A glutamine in a loop is the landmark of this site, with the antibody's heavy and light chains meeting around it. It belongs to the target, a carboxypeptidase regulatory-like domain-containing protein from Polaribacter, of which the sequence here may be one domain. The binder is an antibody Fv. All structures and binding effects below are computed estimates that still need testing by experiment.

Target sequence: MKSLKIIAILSFLFFLNRCEDNSNDKELIICTQNFVYGLAINLTEKTTANPINGNIIIVAKDGNYEETLENSDPNMSFYGAGERKGTYIVTVTADNYKTFVSEPIIVTADECHVTTEKRTFELELK

Starting design: VH: QVQLVQSGAEVKKPGASVKVSCKASGYTFISTPIHWVRQAPGQGLEWMGRIIILDNDIKYAPRLQDRVTMTRDTSTSTVYMELSSLRSEDTAVYYCARFIDSPYLKDYWGQGTTVTVSS VL: DVVMTQSPLSLPVTLGQPASISCKSSQSLVDSNGDTQLNWFQQRPGQSPRRLIYEASNRDSGVPDRFSGSGSGTDFTLKISRVEAEDVGVYYCMQLLQAPLTFGQGTRLEIK

A model of the two together, with the target as the first chain:
Amino acid sequence: MKSLKIIAILSFLFFLNRCEDNSNDKELIICTQNFVYGLAINLTEKTTANPINGNIIIVAKDGNYEETLENSDPNMSFYGAGERKGTYIVTVTADNYKTFVSEPIIVTADECHVTTEKRTFELELK
Amino acid sequence: QVQLVQSGAEVKKPGASVKVSCKASGYTFISTPIHWVRQAPGQGLEWMGRIIILDNDIKYAPRLQDRVTMTRDTSTSTVYMELSSLRSEDTAVYYCARFIDSPYLKDYWGQGTTVTVSS
Amino acid sequence: DVVMTQSPLSLPVTLGQPASISCKSSQSLVDSNGDTQLNWFQQRPGQSPRRLIYEASNRDSGVPDRFSGSGSGTDFTLKISRVEAEDVGVYYCMQLLQAPLTFGQGTRLEIK
């Protein structure tokens, strides 16, 4: 789950006082309030590299967790795993294309946000 | 298609509470945040708080934190905002919204719920 | 809290002419990744708000290219190159750097 980043406002002092590993220094991290997706999936047709047209469904699974990825613009990525780390298997179904199943995609997070894993999958015509 | 559909208008007396619902559809409910924003008549927008559904991570605006409660029901894909100890200045349109700073997904807003607090 | 200050609060504009709206924040909105946590919203009369610009300068999908955002740090501008009748409404900047999220006061754009 998403964590907050705290900006380390007093960091200069805490290095000068290293006798403290924690003595009186502490790192202050202020996390931004933006929402980060862990998966950004692009699709192309294998032989032409053209965009995929028609009905596209992309499902990401991590164990019992499942979601359908979303895009708002046909020229943009499909997004999911919002602030959710995990190991995802992504399945793509699209009209007239063979079903594609990814290798595992590991989404990690720091204290504040996940790191976006970008992928481009090439779909083969049936 | 993504939709956020809110409960209907409410008329309340000072000191009462109101609970506004926001039902989401068309996307994976637990994967995104929902914000609550209100707008008093003729006034600007005021952020009330947000809930990240997956782990029930809630932040409230400090000005309202003593009176506002946000909850979710994942079985019905619904979030709720309850505001207690209502005052006349709480008269406003209350919006739920999914607005994401992701570069490519657009925001979605509920239609708004008018809450009128009058004696 | 991060204070967002818009100017002007009222902006009458002749159809077809440009409009410019300023938003200033009380602190830098650049996060640790170098991204600027500022959005612009439009609210047409009687409607819910909608986002126009994210991260200070990126136009949302479906937003006409006559809208543009610029600025960094603490000073931001929303411009409309040629105002159309449908642009009437109130425009808000909002920061997402830290909670509580805060909006500017709004700029009411009207056709004169």

Binder residues are marked HC for the heavy chain or LC for the light chain, and unmarked residues are the target's. Numbering runs sequentially along each chain and follows no antibody scheme.

In the starting design, CDR-L3 and HC Lys59 surround that glutamine, Gln33. CDR-H3 spans two loop segments of the target, one carrying Asn34, Phe35 and Tyr37 and the other running from Glu70 to Ser72. CDR-H1 reaches the strand at Tyr65 and Thr68, while CDR-H2 meets Arg84. Each step makes one swap in the best design so far and is judged against it.

## Step 1: HC D55Q

With HC D55Q, the complex is predicted to form about as readily as before. HC Asp55 in CDR-H2 has no lasting contact with the target, whereas the longer glutamine hydrogen-bonds to the backbone of Glu83. Other contacts come and go, including a lost hydrogen bond from LC Ser61 to Asp73, so gains and losses may cancel. The starting design stays.

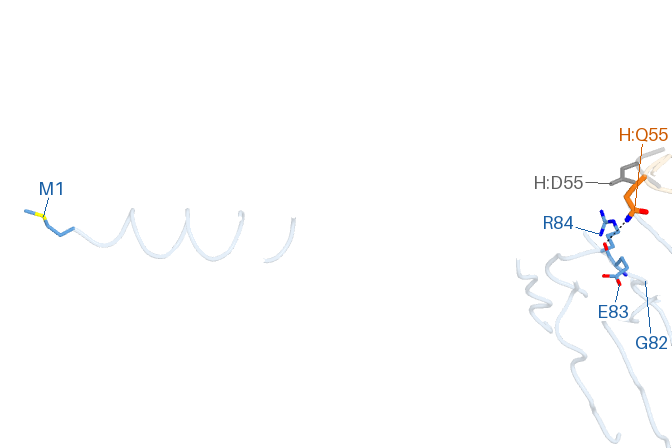
HC D55Q is shown with the old side chain in gray, the new one in orange, and target residues including Gly82, Glu83 and Arg84 in blue. Here and below, any dashes link polar atoms that lie close in one sampled model; a bond that most other predictions lack is treated as absent in the text.

## Step 2: HC L105N

HC L105N appears to impair predicted binding. HC Leu105 in CDR-H3 nestles against Tyr37, Glu70, Asn71 and Tyr79. Asparagine trades that packing for a hydrogen bond to Ser72, and the backbone of HC Lys106 loses its own bond to that serine. A small polar amide probably cannot replace a nonpolar side chain beside the tyrosine rings. The swap is dropped.

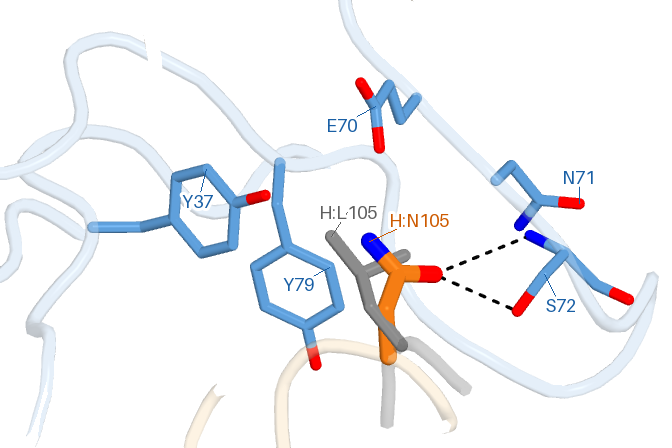
HC L105N is shown with target Tyr37, Glu70, Asn71, Ser72 and Tyr79.

## Step 3: HC L105H

In summary, HC L105H is a predicted setback. Histidine keeps the leucine's contact with Tyr37 and Tyr79, but rests on Ser72 in place of Glu70 and Asn71. The backbone hydrogen bond to Ser72 shifts from HC Lys106 to HC Tyr104. Touching the tyrosines thus seems insufficient, and a flat, polar ring may fit the space less well. HC Leu105 stays.

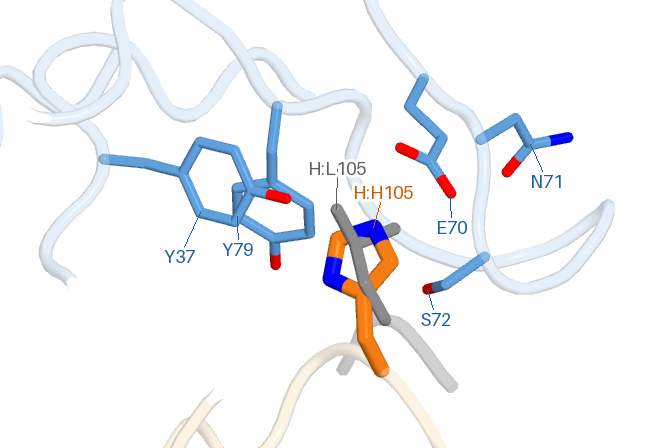
HC L105H is shown with target Tyr37, Glu70, Asn71, Ser72 and Tyr79.

## Step 4: LC L97F

The change is LC L97F, and the computed verdict is stabilizing for binding. LC Leu97 in CDR-L3 only grazes Cys31, Thr32 and Gln33, while the larger phenylalanine lies against Thr32. That closer fit is the only visible difference, though it may not account for the gain. The swap is carried forward.

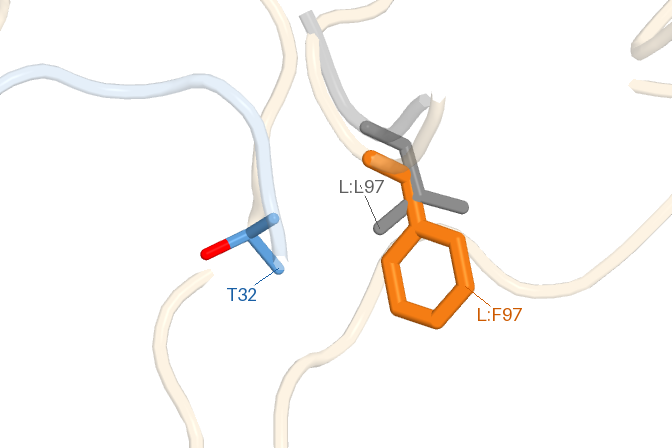
LC L97F is shown with target Thr32.

## Step 5: HC R98I

Our model suggests that HC R98I severely hinders recognition of the target. HC Arg98, at the base of CDR-H3, forms a salt bridge with Glu70. Isoleucine has neither the charge nor the reach to do so, and the variant cannot be placed reliably on the target, leaving its contacts unknown. Losing the charge pair is a likely cause, although the arginine may also support the loop's shape. The swap is rejected.

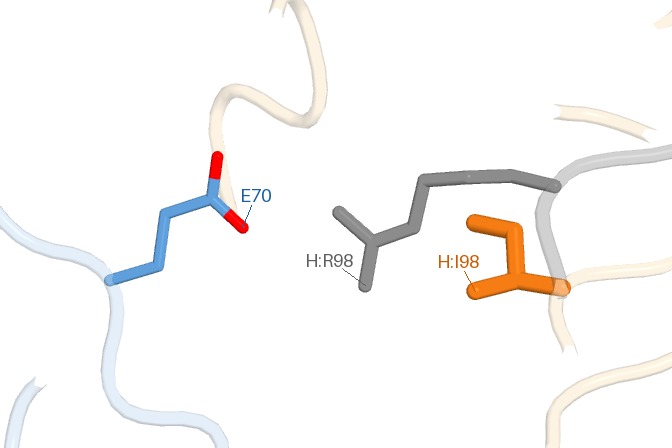
HC R98I is shown with target Glu70.

## Step 6: HC L54H

The HC L54H variant is predicted to bind the target better. HC Leu54 in CDR-H2 leans on Arg84, and histidine preserves that contact while adding a hydrogen bond to the backbone of Gly82. A ring that can both pack and hydrogen-bond plausibly suits this polar loop. Elsewhere, HC Thr28 gains contact with Glu67, and LC Gln98 with target Ile30. This becomes the best design so far.

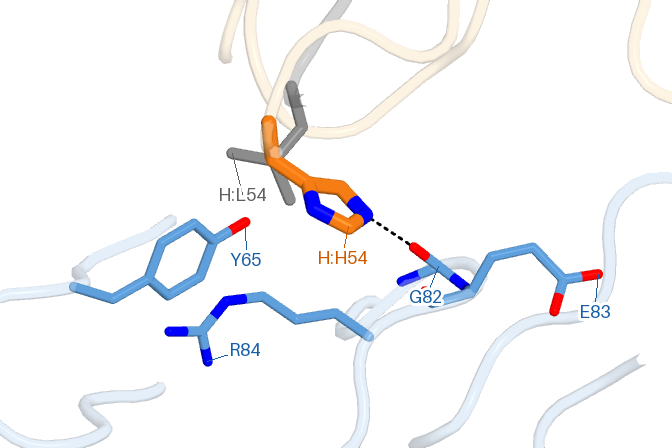
HC L54H is shown with target Tyr65, Gly82, Glu83 and Arg84.

## Step 7: HC F99Q

With HC F99Q, the modelled complex forms far more readily. HC Phe99 in CDR-H3 makes no consistent contact, but glutamine hydrogen-bonds to Tyr37. Further hydrogen bonds appear from HC Thr32 to Tyr37, from HC Lys59 to Gln33 in place of packing, and between the backbones of HC Asp101 and Phe35. HC Ser102 stops resting on Tyr37, and HC Thr28 on Glu67.

The amide offers the tyrosine a polar partner that a phenyl ring cannot, and it may also let CDR-H3 settle against the target's backbone. The swap is kept.

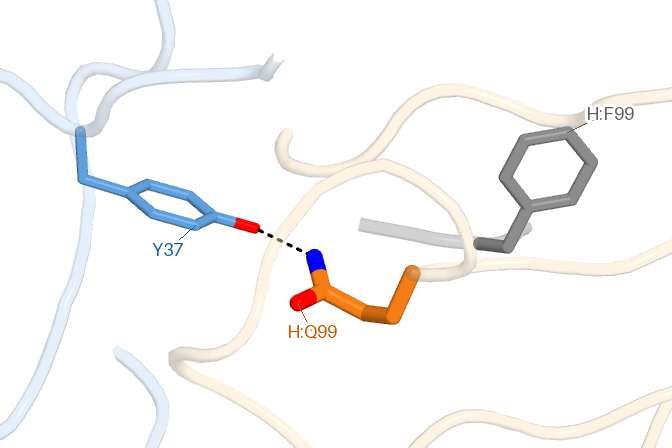
HC F99Q is shown with target Tyr37.

## Step 8: HC D101N

HC D101N appears to have little effect on predicted binding. Asparagine retains the backbone pairing between this CDR-H3 position and Phe35, and adds a hydrogen bond to the backbone of Gln33. However, HC Thr32, HC Lys59 and HC Ser102 lose hydrogen bonds, while some packing is gained at Glu67 and Gln33. The negative charge seems dispensable, but with no net benefit HC Asp101 stays.

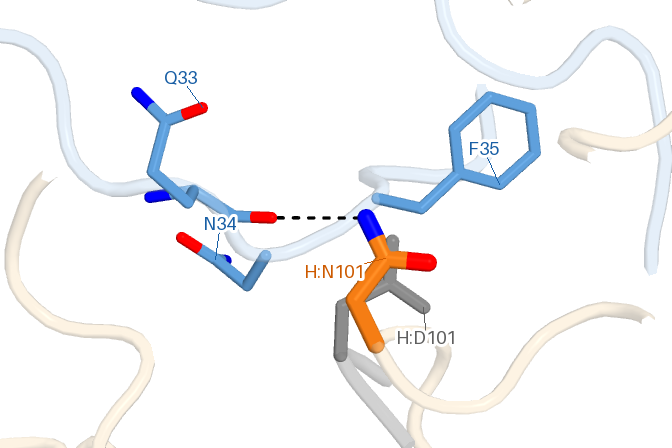
HC D101N is shown with target Gln33, Asn34 and Phe35.

## Step 9: LC F97M

LC F97M amounts to a neutral change in the predictions. Methionine lies against target Thr32 much as phenylalanine does, suggesting that an aromatic ring is unnecessary. The backbone of HC Ser31 gains a hydrogen bond to Tyr37, while LC Leu96 loses its packing and LC Ser61 its bond to Asp73. LC Phe97 remains.

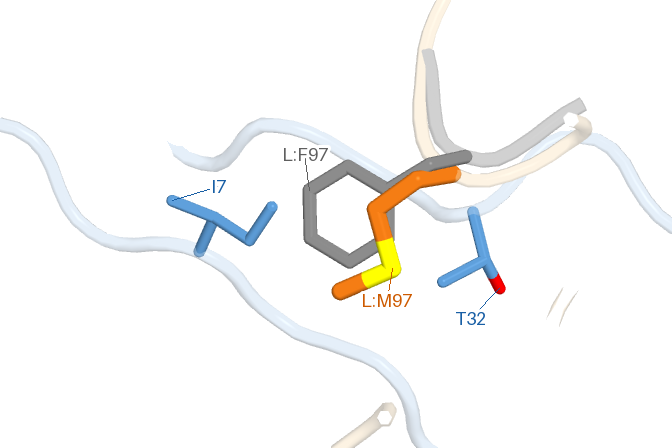
LC F97M is shown with target Ile7 and Thr32.

## Step 10: LC F97R

For LC F97R, the computed verdict is neutral for binding. Arginine maintains the contact with target Thr32 and adds a hydrogen bond to the backbone of target Ile30. The cost of ordering a long side chain and stripping water from it may offset that bond. The swap is not adopted.

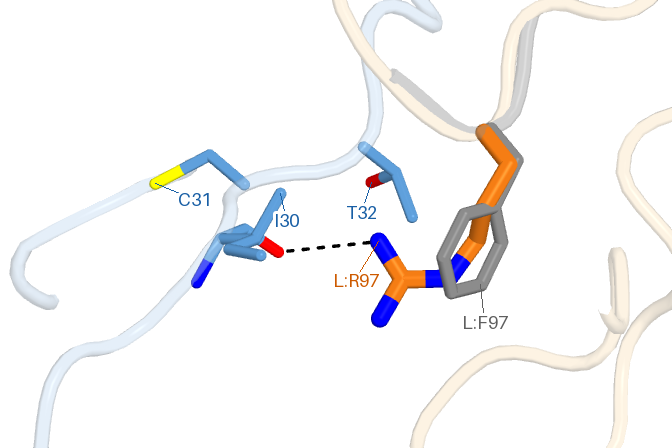
LC F97R is shown with target Ile30, Cys31 and Thr32.

## Step 11: LC F97E

Our model suggests that LC F97E leaves recognition of the target about the same. Glutamate only brushes Cys31, Thr32 and Gln33, and LC Gln37 also loses its contact with Thr32. The original leucine is similarly loose, yet glutamate matches phenylalanine where leucine does not. The contacts therefore do not explain the ranking at this position. LC Phe97 is retained.

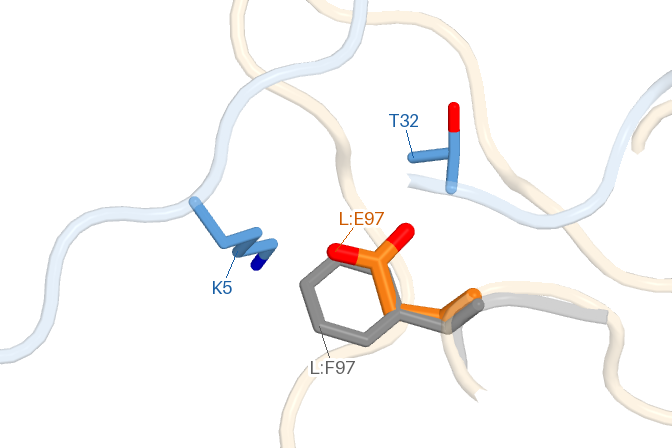
LC F97E is shown with target Lys5 and Thr32.

## Step 12: LC L96H

The LC L96H variant is expected to bind about as well. LC Leu96 in CDR-L3 pairs its backbone with that of Gln33 and packs against Gln33 and Asn34. Histidine gives up the Gln33 packing but keeps the rest, and the backbone of HC Ser31 gains a bond to Tyr37. The tolerance may reflect a main-chain hydrogen bond that either residue can supply. The best design so far is unchanged.

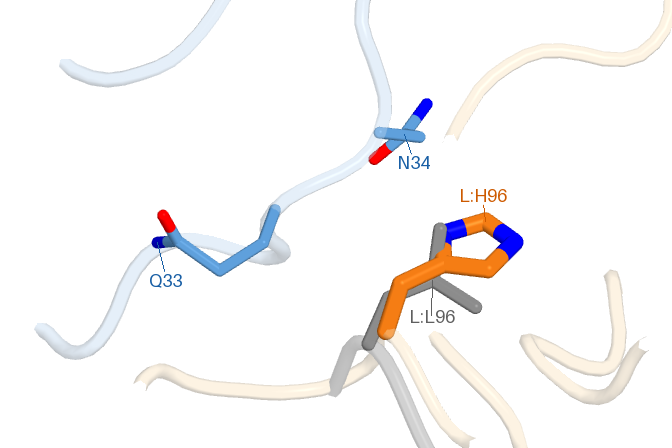
LC L96H is shown with target Gln33 and Asn34.

## Step 13: HC D101V

After HC D101V, the complex is predicted to form about as readily. Valine preserves the aspartate's backbone bond to Phe35 and adds packing against Asn34. Hydrogen bonds from HC Thr32, HC His54 and HC Lys59 disappear, perhaps balanced by new CDR-H1 contact with Glu67 and a bond from HC Ser102 to Tyr37. A small nonpolar residue seems acceptable here, but the swap is not carried forward.

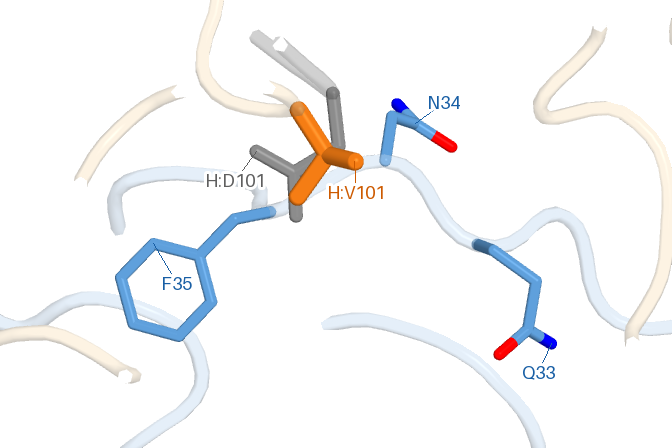
HC D101V is shown with target Gln33, Asn34 and Phe35.

## Step 14: LC L96I

LC L96I appears to make little difference to modelled binding. Like histidine, isoleucine keeps the backbone bond to Gln33 and the contact with Asn34, but loses the leucine's packing on Gln33. HC Ser31 again bonds to Tyr37, and LC Gln37 parts from target Thr32. This supports the idea that the backbone matters more here than the exact side chain. LC Leu96 stays.

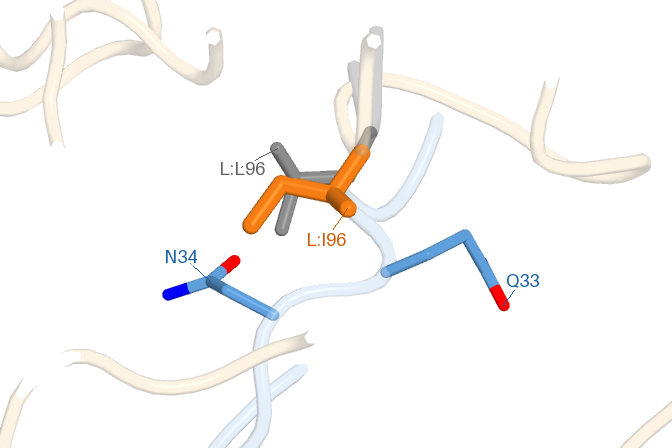
LC L96I is shown with target Gln33 and Asn34.

## Step 15: HC D101F

In summary, HC D101F is a setback for predicted binding. Phenylalanine rests on Gln33, but the backbone pairing with Phe35 is gone. HC Thr32, HC Ser102 and LC Ser61 also lose hydrogen bonds, although each of those losses occurs in a neutral variant too. Since aspartate, asparagine and valine all keep the pairing, the likeliest explanation is that the bulky ring pushes the backbones apart. The swap is dropped.

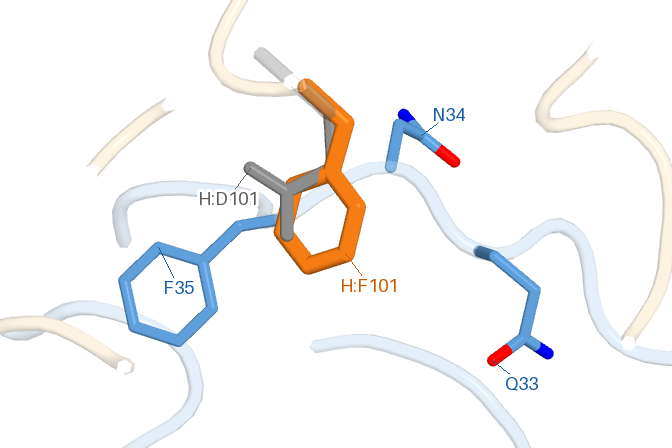
HC D101F is shown with target Gln33, Asn34 and Phe35.

## The resulting design

The best design overall comes from step 7 and carries LC L97F + HC L54H + HC F99Q. It is predicted to bind far better than the start, and its interface is modelled with confidence.

Final design: VH: QVQLVQSGAEVKKPGASVKVSCKASGYTFISTPIHWVRQAPGQGLEWMGRIIIHDNDIKYAPRLQDRVTMTRDTSTSTVYMELSSLRSEDTAVYYCARQIDSPYLKDYWGQGTTVTVSS VL: DVVMTQSPLSLPVTLGQPASISCKSSQSLVDSNGDTQLNWFQQRPGQSPRRLIYEASNRDSGVPDRFSGSGSGTDFTLKISRVEAEDVGVYYCMQLFQAPLTFGQGTRLEIK

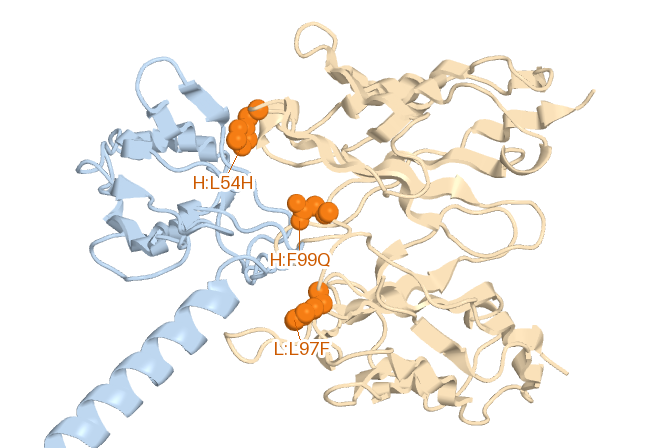
The whole final complex is shown with the target in pale blue, the binder in pale orange, and the side chains that differ from the start as orange spheres.

## What this target wants

The predictions favor a CDR-H3 with a positive charge at HC Arg98 facing Glu70, a hydrogen-bonding amide at HC Gln99 facing Tyr37, and a nonpolar HC Leu105 against the Glu70 to Ser72 loop. In CDR-H2, they favor HC His54, which combines packing on Arg84 with a bond to the Gly82 backbone.

Backbone pairing holds HC position 101 to Phe35 and LC position 96 to Gln33, and the tested side chains that preserve it perform alike. LC position 97 accepts phenylalanine, methionine, arginine or glutamate, with leucine less favored for reasons that remain unclear.

The predictions argue against removing the Glu70 salt bridge, placing asparagine or histidine at HC position 105, or putting phenylalanine at HC position 99 or 101. An extra hydrogen bond often leaves predicted binding unchanged, so each one is best judged together with the contacts it displaces.